# Refining a minibinder against a bacterial transcriptional regulator

The target was a predicted transcriptional regulator from Eubacteriales, possibly one domain of a larger protein. Its binding site spanned a loop near the N-terminus and the faces of several helices, mixing hydrophobic and charged side chains.

Target sequence: MNFDSKIPIYLQLHNHFQKLILSGELAPGMPIPSFRKIASEAQVNTNTVQRAMISLVHEGLVGKETGKGYSVIKDQEKIMYRRQELVQYTTKQFLHAMKALGYDRQQIIEVVFQYSNDNSDYGFENRIPTKGKLAER

Starting minibinder, 69 residues: MSSTALEYLYSLLIIYSKSPEYDGEELVEDAREILEASDDEEGFKAFLKLYKKAKNPKDLKDLFFDEFI

A model of the two together, with the target as the first chain:
Amino acid sequence: MNFDSKIPIYLQLHNHFQKLILSGELAPGMPIPSFRKIASEAQVNTNTVQRAMISLVHEGLVGKETGKGYSVIKDQEKIMYRRQELVQYTTKQFLHAMKALGYDRQQIIEVVFQYSNDNSDYGFENRIPTKGKLAER
Amino acid sequence: MSSTALEYLYSLLIIYSKSPEYDGEELVEDAREILEASDDEEGFKAFLKLYKKAKNPKDLKDLFFDEFI
Repeated sequence: MNFDSKIPIYLQLHNHFQKLILSGELAPGMPIPSFRKIASEAQVNTNTVQRAMISLVHEGLVGKETGKGYSVIKDQEKIMYRRQELVQYTTKQFLHAMKALGYDRQQIIEVVFQYSNDNSDYGFENRIPTKGKLAER
Repeated sequence: MSSTALEYLYSLLIIYSKSPEYDGEELVEDAREILEASDDEEGFKAFLKLYKKAKNPKDLKDLFFDEFI
């Protein structure tokens, strides 16, 4: 992993695993790799990995069982709720950034539609033009 | 505050609101580290203002979201 020197390494590890859990790449109930394996692959000490995992336990996304190490929680509703919190945060930050650039609601919707089809990109180009198309830009 | 700092601070506030084992001294220390690394002394002062104003961890999270997010 490449770490930003301005952020504590344990928080960057926390966010990395959080997103793996919230995206479903680490499924509910899936075991977390050993601290030594994570530390070796990320080139950090195991104390940093442990701190990151403890913070994920505190957030409620990871559970530990005596003698078994750490795993993703099994409760999918808790995972979905936490994901919705991240979606709300990300959406608000996106909207603020776009409005700071002078985009109105309609322009924001059109940009999102265009970029969500970036590899096929014909969605906006194939739209039936309306009389006011230029005023919407 | 930078968008990177906001993201990490809000993650810390989620943890603070859910875990009594992550206390306010740890939160303030972690917030200081993030904001000093970004040379954002005014951001840290604003964070401390909210920390002192908040009634509890959940209230702090909500105040921060309303103010900065």

All structures and effects on binding were computed, so they are plausible estimates rather than measurements. Each trial made replacements in the working design, the best binder up to that point.

## Trial 1: Leu12Lys/Asp66Glu

Leu12Lys/Asp66Glu left predicted binding about the same and was not kept. In binder helix 1, Lys12 preserved leucine's contact with target Leu11 and added hydrogen bonds to target Tyr10 and Ser55. Position 66 contributed little in either form. Neighboring contacts were both gained and lost, which may have offset the new bonds.

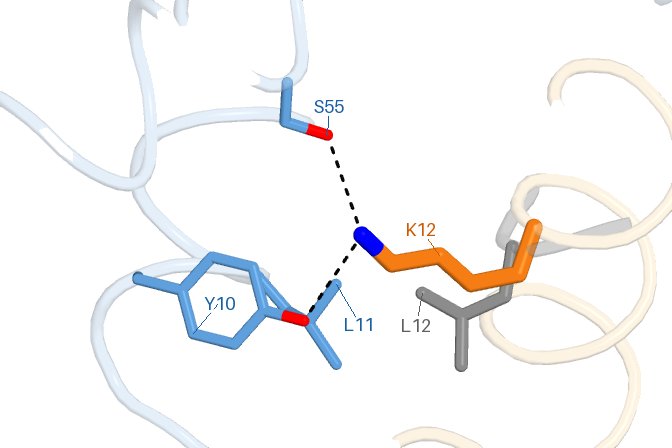
Leu12Lys beside target Tyr10, Leu11 and Ser55, with the old side chain gray, the new one orange and target residues blue. Only one of the repeated predictions is pictured each time, with dashes for its possible hydrogen bonds; the text goes by what most predictions agree on, which may be fewer bonds.

## Trial 2: Tyr8Leu

Tyr8Leu was predicted to bind more weakly and was dropped. The helix 1 tyrosine had rested against target Ile7, Leu11, Gln12 and Asn15. With leucine, the binder could not be placed reliably, perhaps because the smaller side chain could not span that patch.

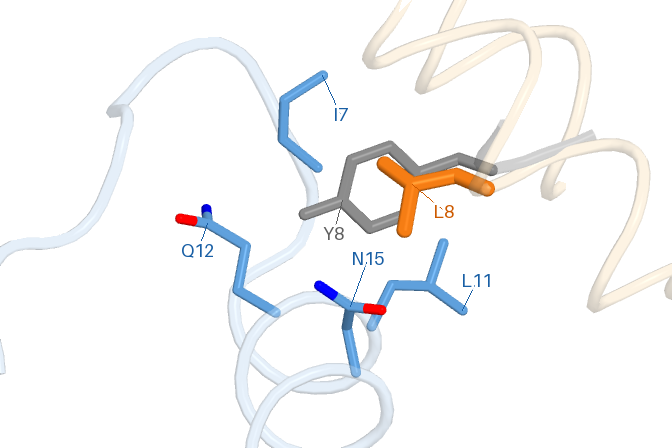
Tyr8Leu with target Ile7, Leu11, Gln12 and Asn15.

## Trial 3: Ile34Ala

Ile34Ala weakened predicted binding and was set aside. From helix 2, isoleucine had covered target Ile7, Pro8 and Leu11. The variant's binding mode was uncertain, but a methyl group probably buried too little of this hydrophobic surface.

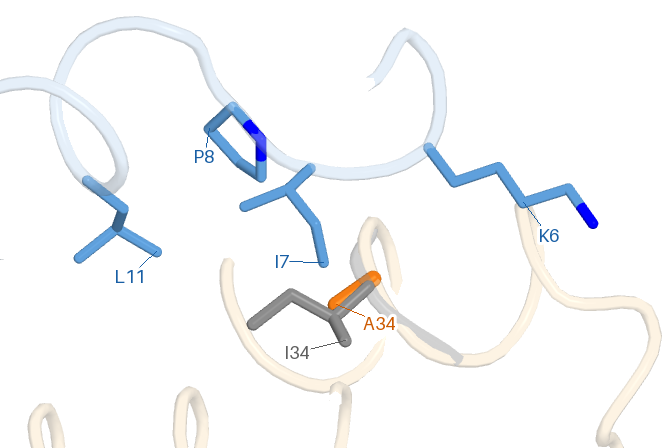
Ile34Ala, superimposed on the earlier design's pose, with target Lys6, Ile7, Pro8 and Leu11.

## Trial 4: Ala37Glu

With Ala37Glu, the binder was predicted to bind about as tightly, so the working design stood. Both residues lay against target Lys6 from helix 2. Despite its complementary charge, glutamate formed no salt bridge with that lysine.

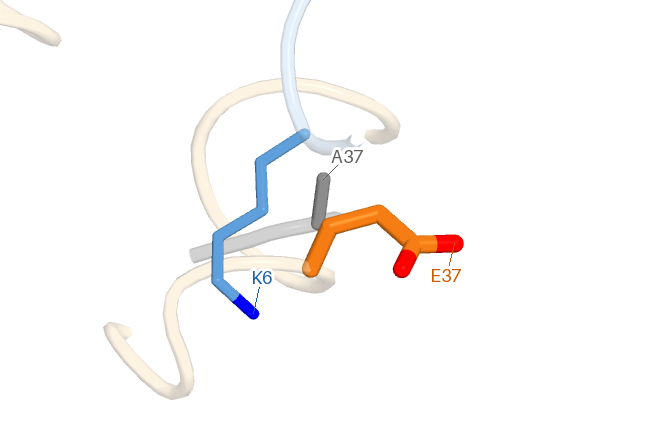
Ala37Glu next to target Lys6.

## Trial 5: Glu7Tyr

Glu7Tyr was predicted to bind more tightly and entered the working design. In helix 1, tyrosine exchanged glutamate's salt bridge to target Lys19 for a hydrogen bond and preserved the contacts with target Tyr89. It also lay against target Asn15 and hydrogen-bonded to it. The ring's broader coverage plausibly outweighed the lost charge pair.

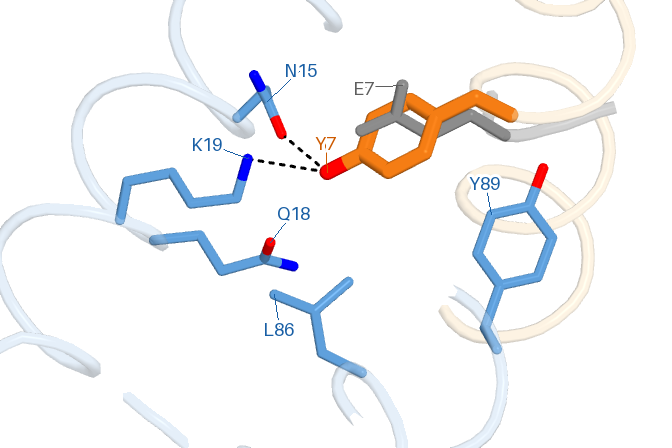
Glu7Tyr among target Asn15, Gln18, Lys19, Leu86 and Tyr89.

## Trial 6: Ile14Lys/Asp30Ala

Predicted binding fell with Ile14Lys/Asp30Ala, and neither replacement was kept. In helix 1, Ile14 had leaned on target Arg82, whereas lysine only grazed target Gln18 and Glu85. In helix 2, Ala30 lost aspartate's hydrogen bond to target Tyr10 and salt bridge to target Arg51. Either replacement could have been responsible.

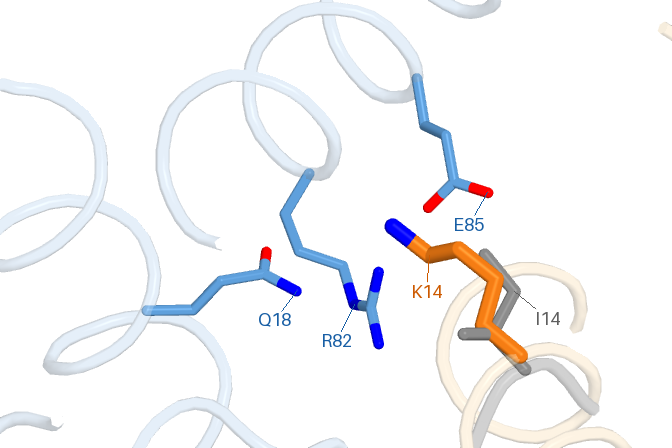
Ile14Lys with target Gln18, Arg82 and Glu85.

## Trial 7: Phe65His/Ile69Leu

Phe65His/Ile69Leu was predicted to bind far more weakly and was discarded. In helix 4, histidine gave up phenylalanine's contacts with target Gln88 and Lys92. At the binder's C-terminus, Leu69 still met target Tyr89 but lost target Lys92 and the backbone hydrogen bonds with target Gln93 and His96. Together, the replacements apparently loosened this end of the interface.

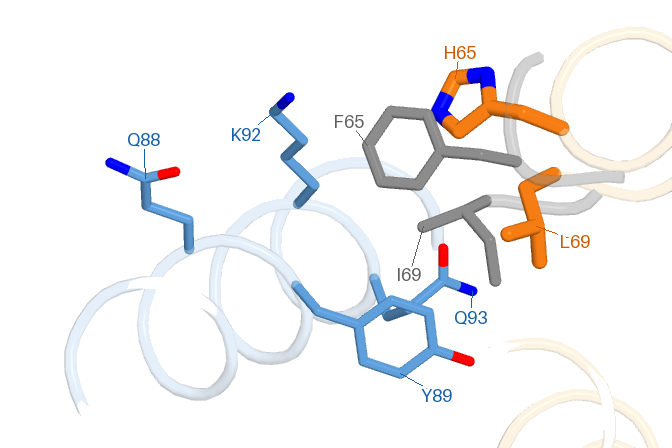
Phe65His/Ile69Leu with target Gln88, Tyr89, Lys92 and Gln93.

## Trial 8: Tyr10Phe

Tyr10Phe caused a large drop in predicted binding and was rejected. Binder Tyr10, in helix 1, had sat against target Tyr89, and removing its hydroxyl left the complex poorly defined. No hydrogen bond to the target had involved that group, so the contacts did not explain the loss.

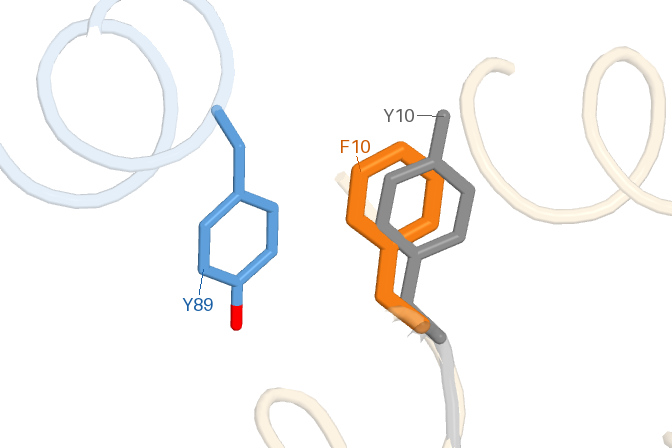
Tyr10Phe beside target Tyr89.

## Trial 9: Ala37Gly/Ser38Phe

The Ala37Gly/Ser38Phe variant was predicted to bind more tightly and became the working design. In helix 2, glycine surrendered most of alanine's contact with target Lys6. Serine had scarcely reached that lysine, but phenylalanine covered both it and target Ile7. Added nonpolar contact was a plausible cause, although neither replacement was tested alone.

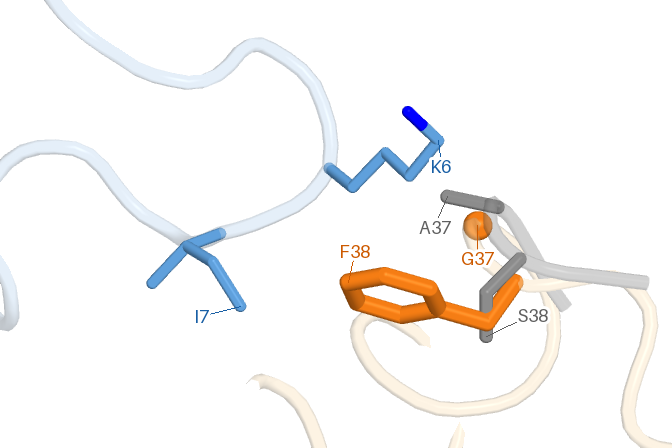
Ala37Gly/Ser38Phe with target Lys6 and Ile7.

## Trial 10: Tyr7Met

Tyr7Met lowered predicted affinity, so tyrosine stayed. The backbone hydrogen bond with target Tyr89 survived, but the packing against target Asn15 and Tyr89 disappeared, as did the hydrogen bond to that asparagine. A flexible chain seemed a poor substitute for a flat ring.

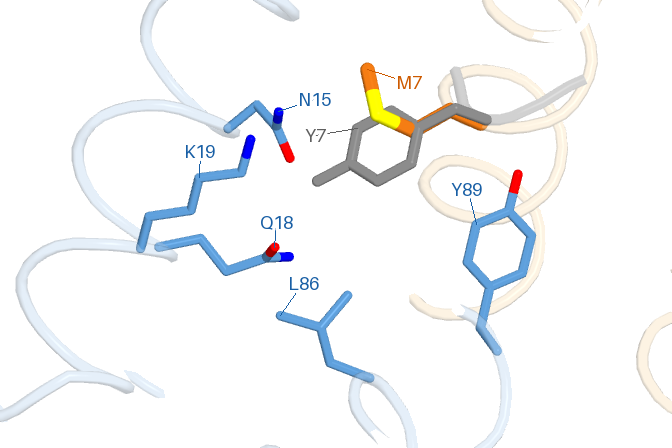
Tyr7Met among target Asn15, Gln18, Lys19, Leu86 and Tyr89.

## Trial 11: Ile69Leu

On its own, Ile69Leu was predicted to bind more weakly and was not adopted. Leucine touched target Tyr89, Lys92 and Gln93, but the backbone hydrogen bonds with target Gln93 and His96 were gone. Its different branching may have shifted the terminus. The steeper loss in trial 7 suggested that Phe65His had also cost something, though the working design had since changed.

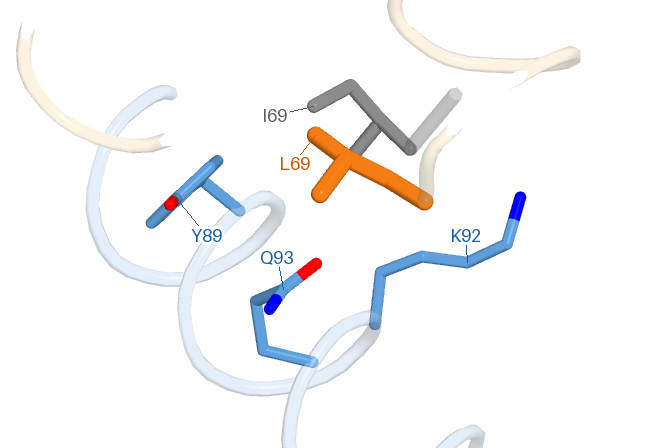
Ile69Leu with target Tyr89, Lys92 and Gln93.

## Trial 12: Tyr10Leu/Ile34Met

Far weaker binding was predicted for Tyr10Leu/Ile34Met, which was dropped. Binder Tyr10 had contacted target Tyr89, and binder Ile34 had contacted target Ile7 and Pro8. The variant had no dependable placement. Both positions had already been sensitive to replacement, so the loss could not be assigned to either.

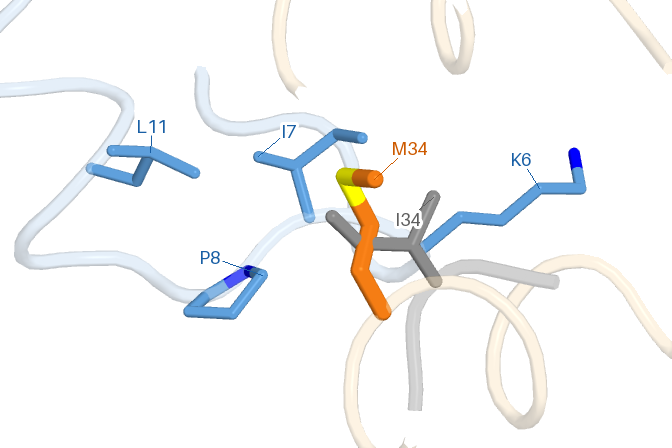
Ile34Met with target Lys6, Ile7, Pro8 and Leu11.

## Trial 13: Ser19Arg

Ser19Arg was expected to bind more weakly and was left out. In the loop after helix 1, serine had hydrogen-bonded to target His58. Arginine touched the histidine without that bond, and binder Pro20 lost its contact there. A small side chain probably let the loop sit closer.

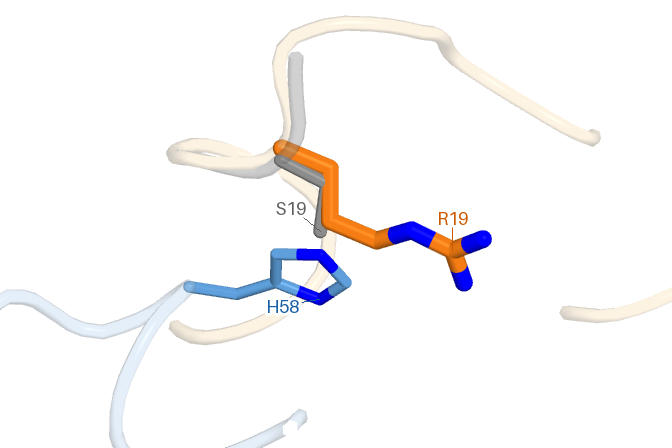
Ser19Arg beside target His58.

## Trial 14: Ile69Ala

Ile69Ala reduced predicted affinity, and isoleucine was retained. Alanine reached only target Lys92, losing target Tyr89 and the terminal backbone hydrogen bonds. Binder Tyr7 also lost hydrogen bonds, suggesting that the terminal isoleucine helped seat helix 1 as well.

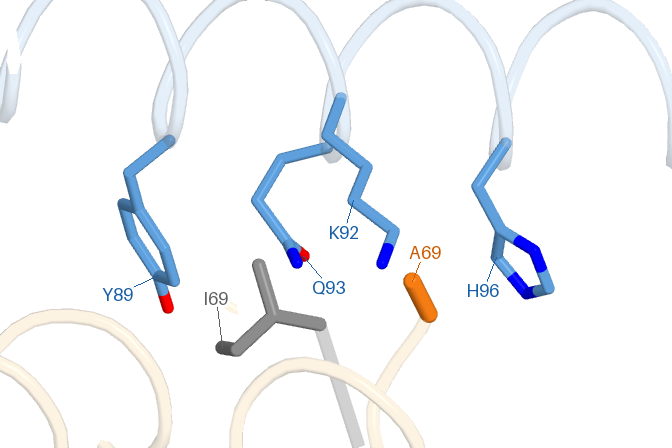
Ile69Ala with target Tyr89, Lys92, Gln93 and His96.

## Trial 15: Tyr7Phe

Tyr7Phe made little difference to predicted binding and was not carried forward. Phenylalanine lost the hydrogen bond to target Asn15 but still lay against that residue and target Tyr89. Considered alongside glutamate and methionine, this implied that the ring mattered more than the hydroxyl.

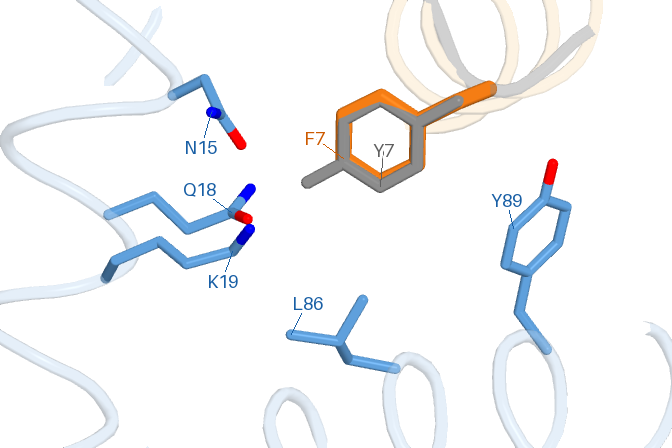
Tyr7Phe among target Asn15, Gln18, Lys19, Leu86 and Tyr89.

## Trial 16: Tyr8Val

With Tyr8Val, the binder was predicted to bind much more weakly, so tyrosine remained. As with leucine, no trustworthy arrangement emerged. Valine is shorter still and less favorable in helices, and presumably covered even less of target Ile7, Leu11, Gln12 and Asn15.

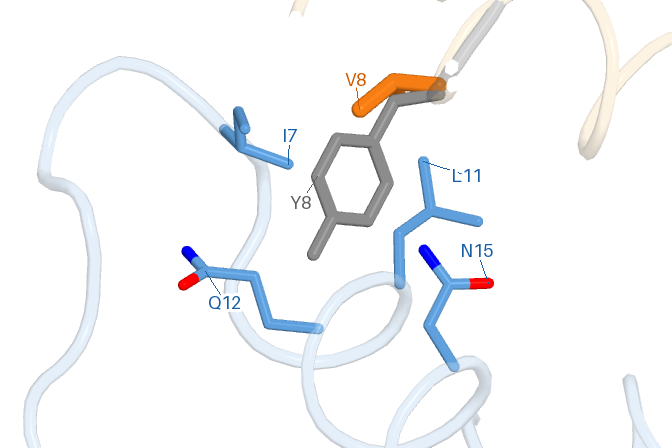
Tyr8Val with target Ile7, Leu11, Gln12 and Asn15.

## Trial 17: Glu26Arg

Predicted binding was essentially unchanged by Glu26Arg, which was not kept. This helix 2 replacement turned a salt bridge with target Arg51 into a close approach of positive charges. The contacts did not explain this tolerance, though solvent may have screened the charges.

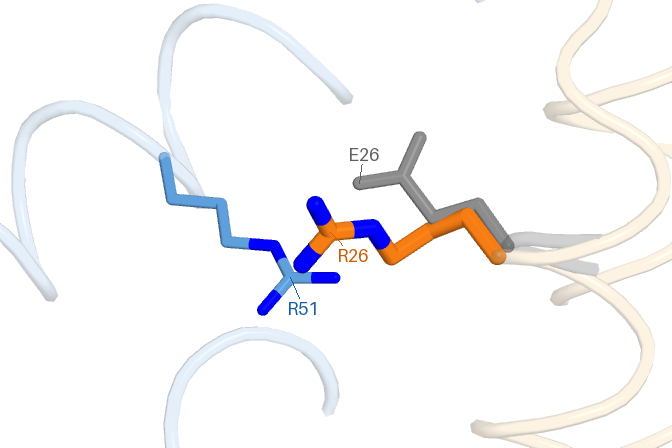
Glu26Arg near target Arg51.

## Trial 18: Glu33Gln

Glu33Gln was predicted to bind more tightly and joined the working design. Both side chains rested on target Pro8 from helix 2. Binder Asp30 gained contact with that proline, while binder Thr4 and Phe38 lost contact with target Ile7. A neutral amide may have suited the nonpolar proline better, but the contacts offered no clear explanation.

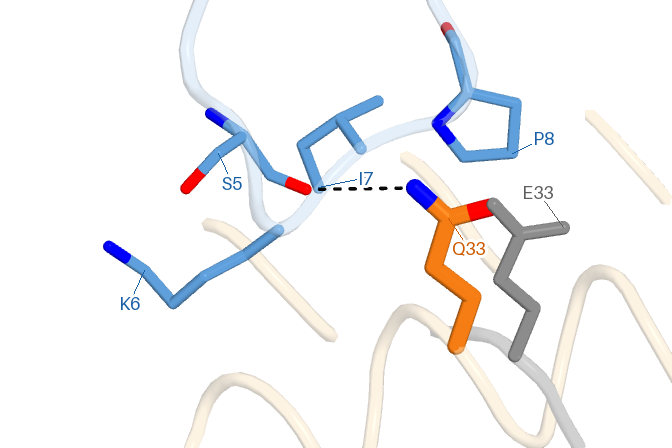
Glu33Gln with target Ser5, Lys6, Ile7 and Pro8.

## The final design

The best design carried Glu7Tyr/Glu33Gln/Ala37Gly/Ser38Phe. It was predicted to bind far more tightly than the starting binder, with a confidently modelled interface.

Final sequence: MSSTALYYLYSLLIIYSKSPEYDGEELVEDARQILEGFDDEEGFKAFLKLYKKAKNPKDLKDLFFDEFI

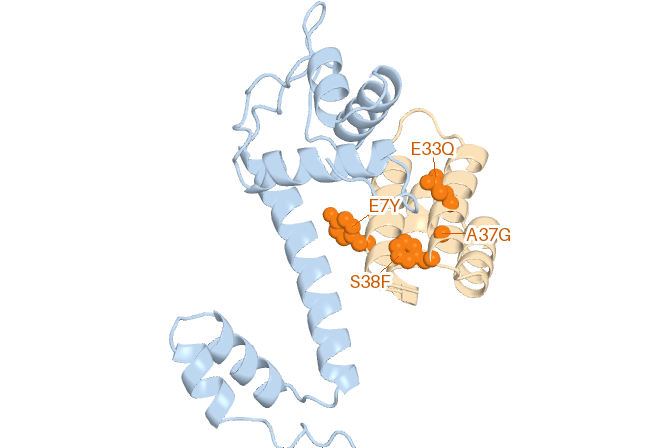
The final complex, with the target pale blue, the binder pale orange and side chains that differ from the start as orange spheres.

## What the target wants from a binder

The predictions favored an aromatic face on binder helix 1: tyrosine or phenylalanine at position 7 against target Asn15 and Tyr89, Tyr8 across the patch around target Ile7 and Leu11, and binder Tyr10 against target Tyr89. On binder helix 2, they favored Ile34, neutral Gln33 and the Gly37/Phe38 pair along the target's N-terminal loop. Binder Ser19 suited target His58, and binder Ile69 supported backbone hydrogen bonds with target Gln93 and His96. Keeping binder Ile14, Asp30 and Phe65 also looked prudent, although that evidence came from paired replacements.

The predictions argued against smaller aliphatic residues at binder position 8, methionine at 7, loss of the hydroxyl at 10, arginine at 19, alanine at 34, and leucine or alanine at 69. Introducing or reversing charges brought no predicted gain in the variants tried, so side-chain shape appeared to be the better guide.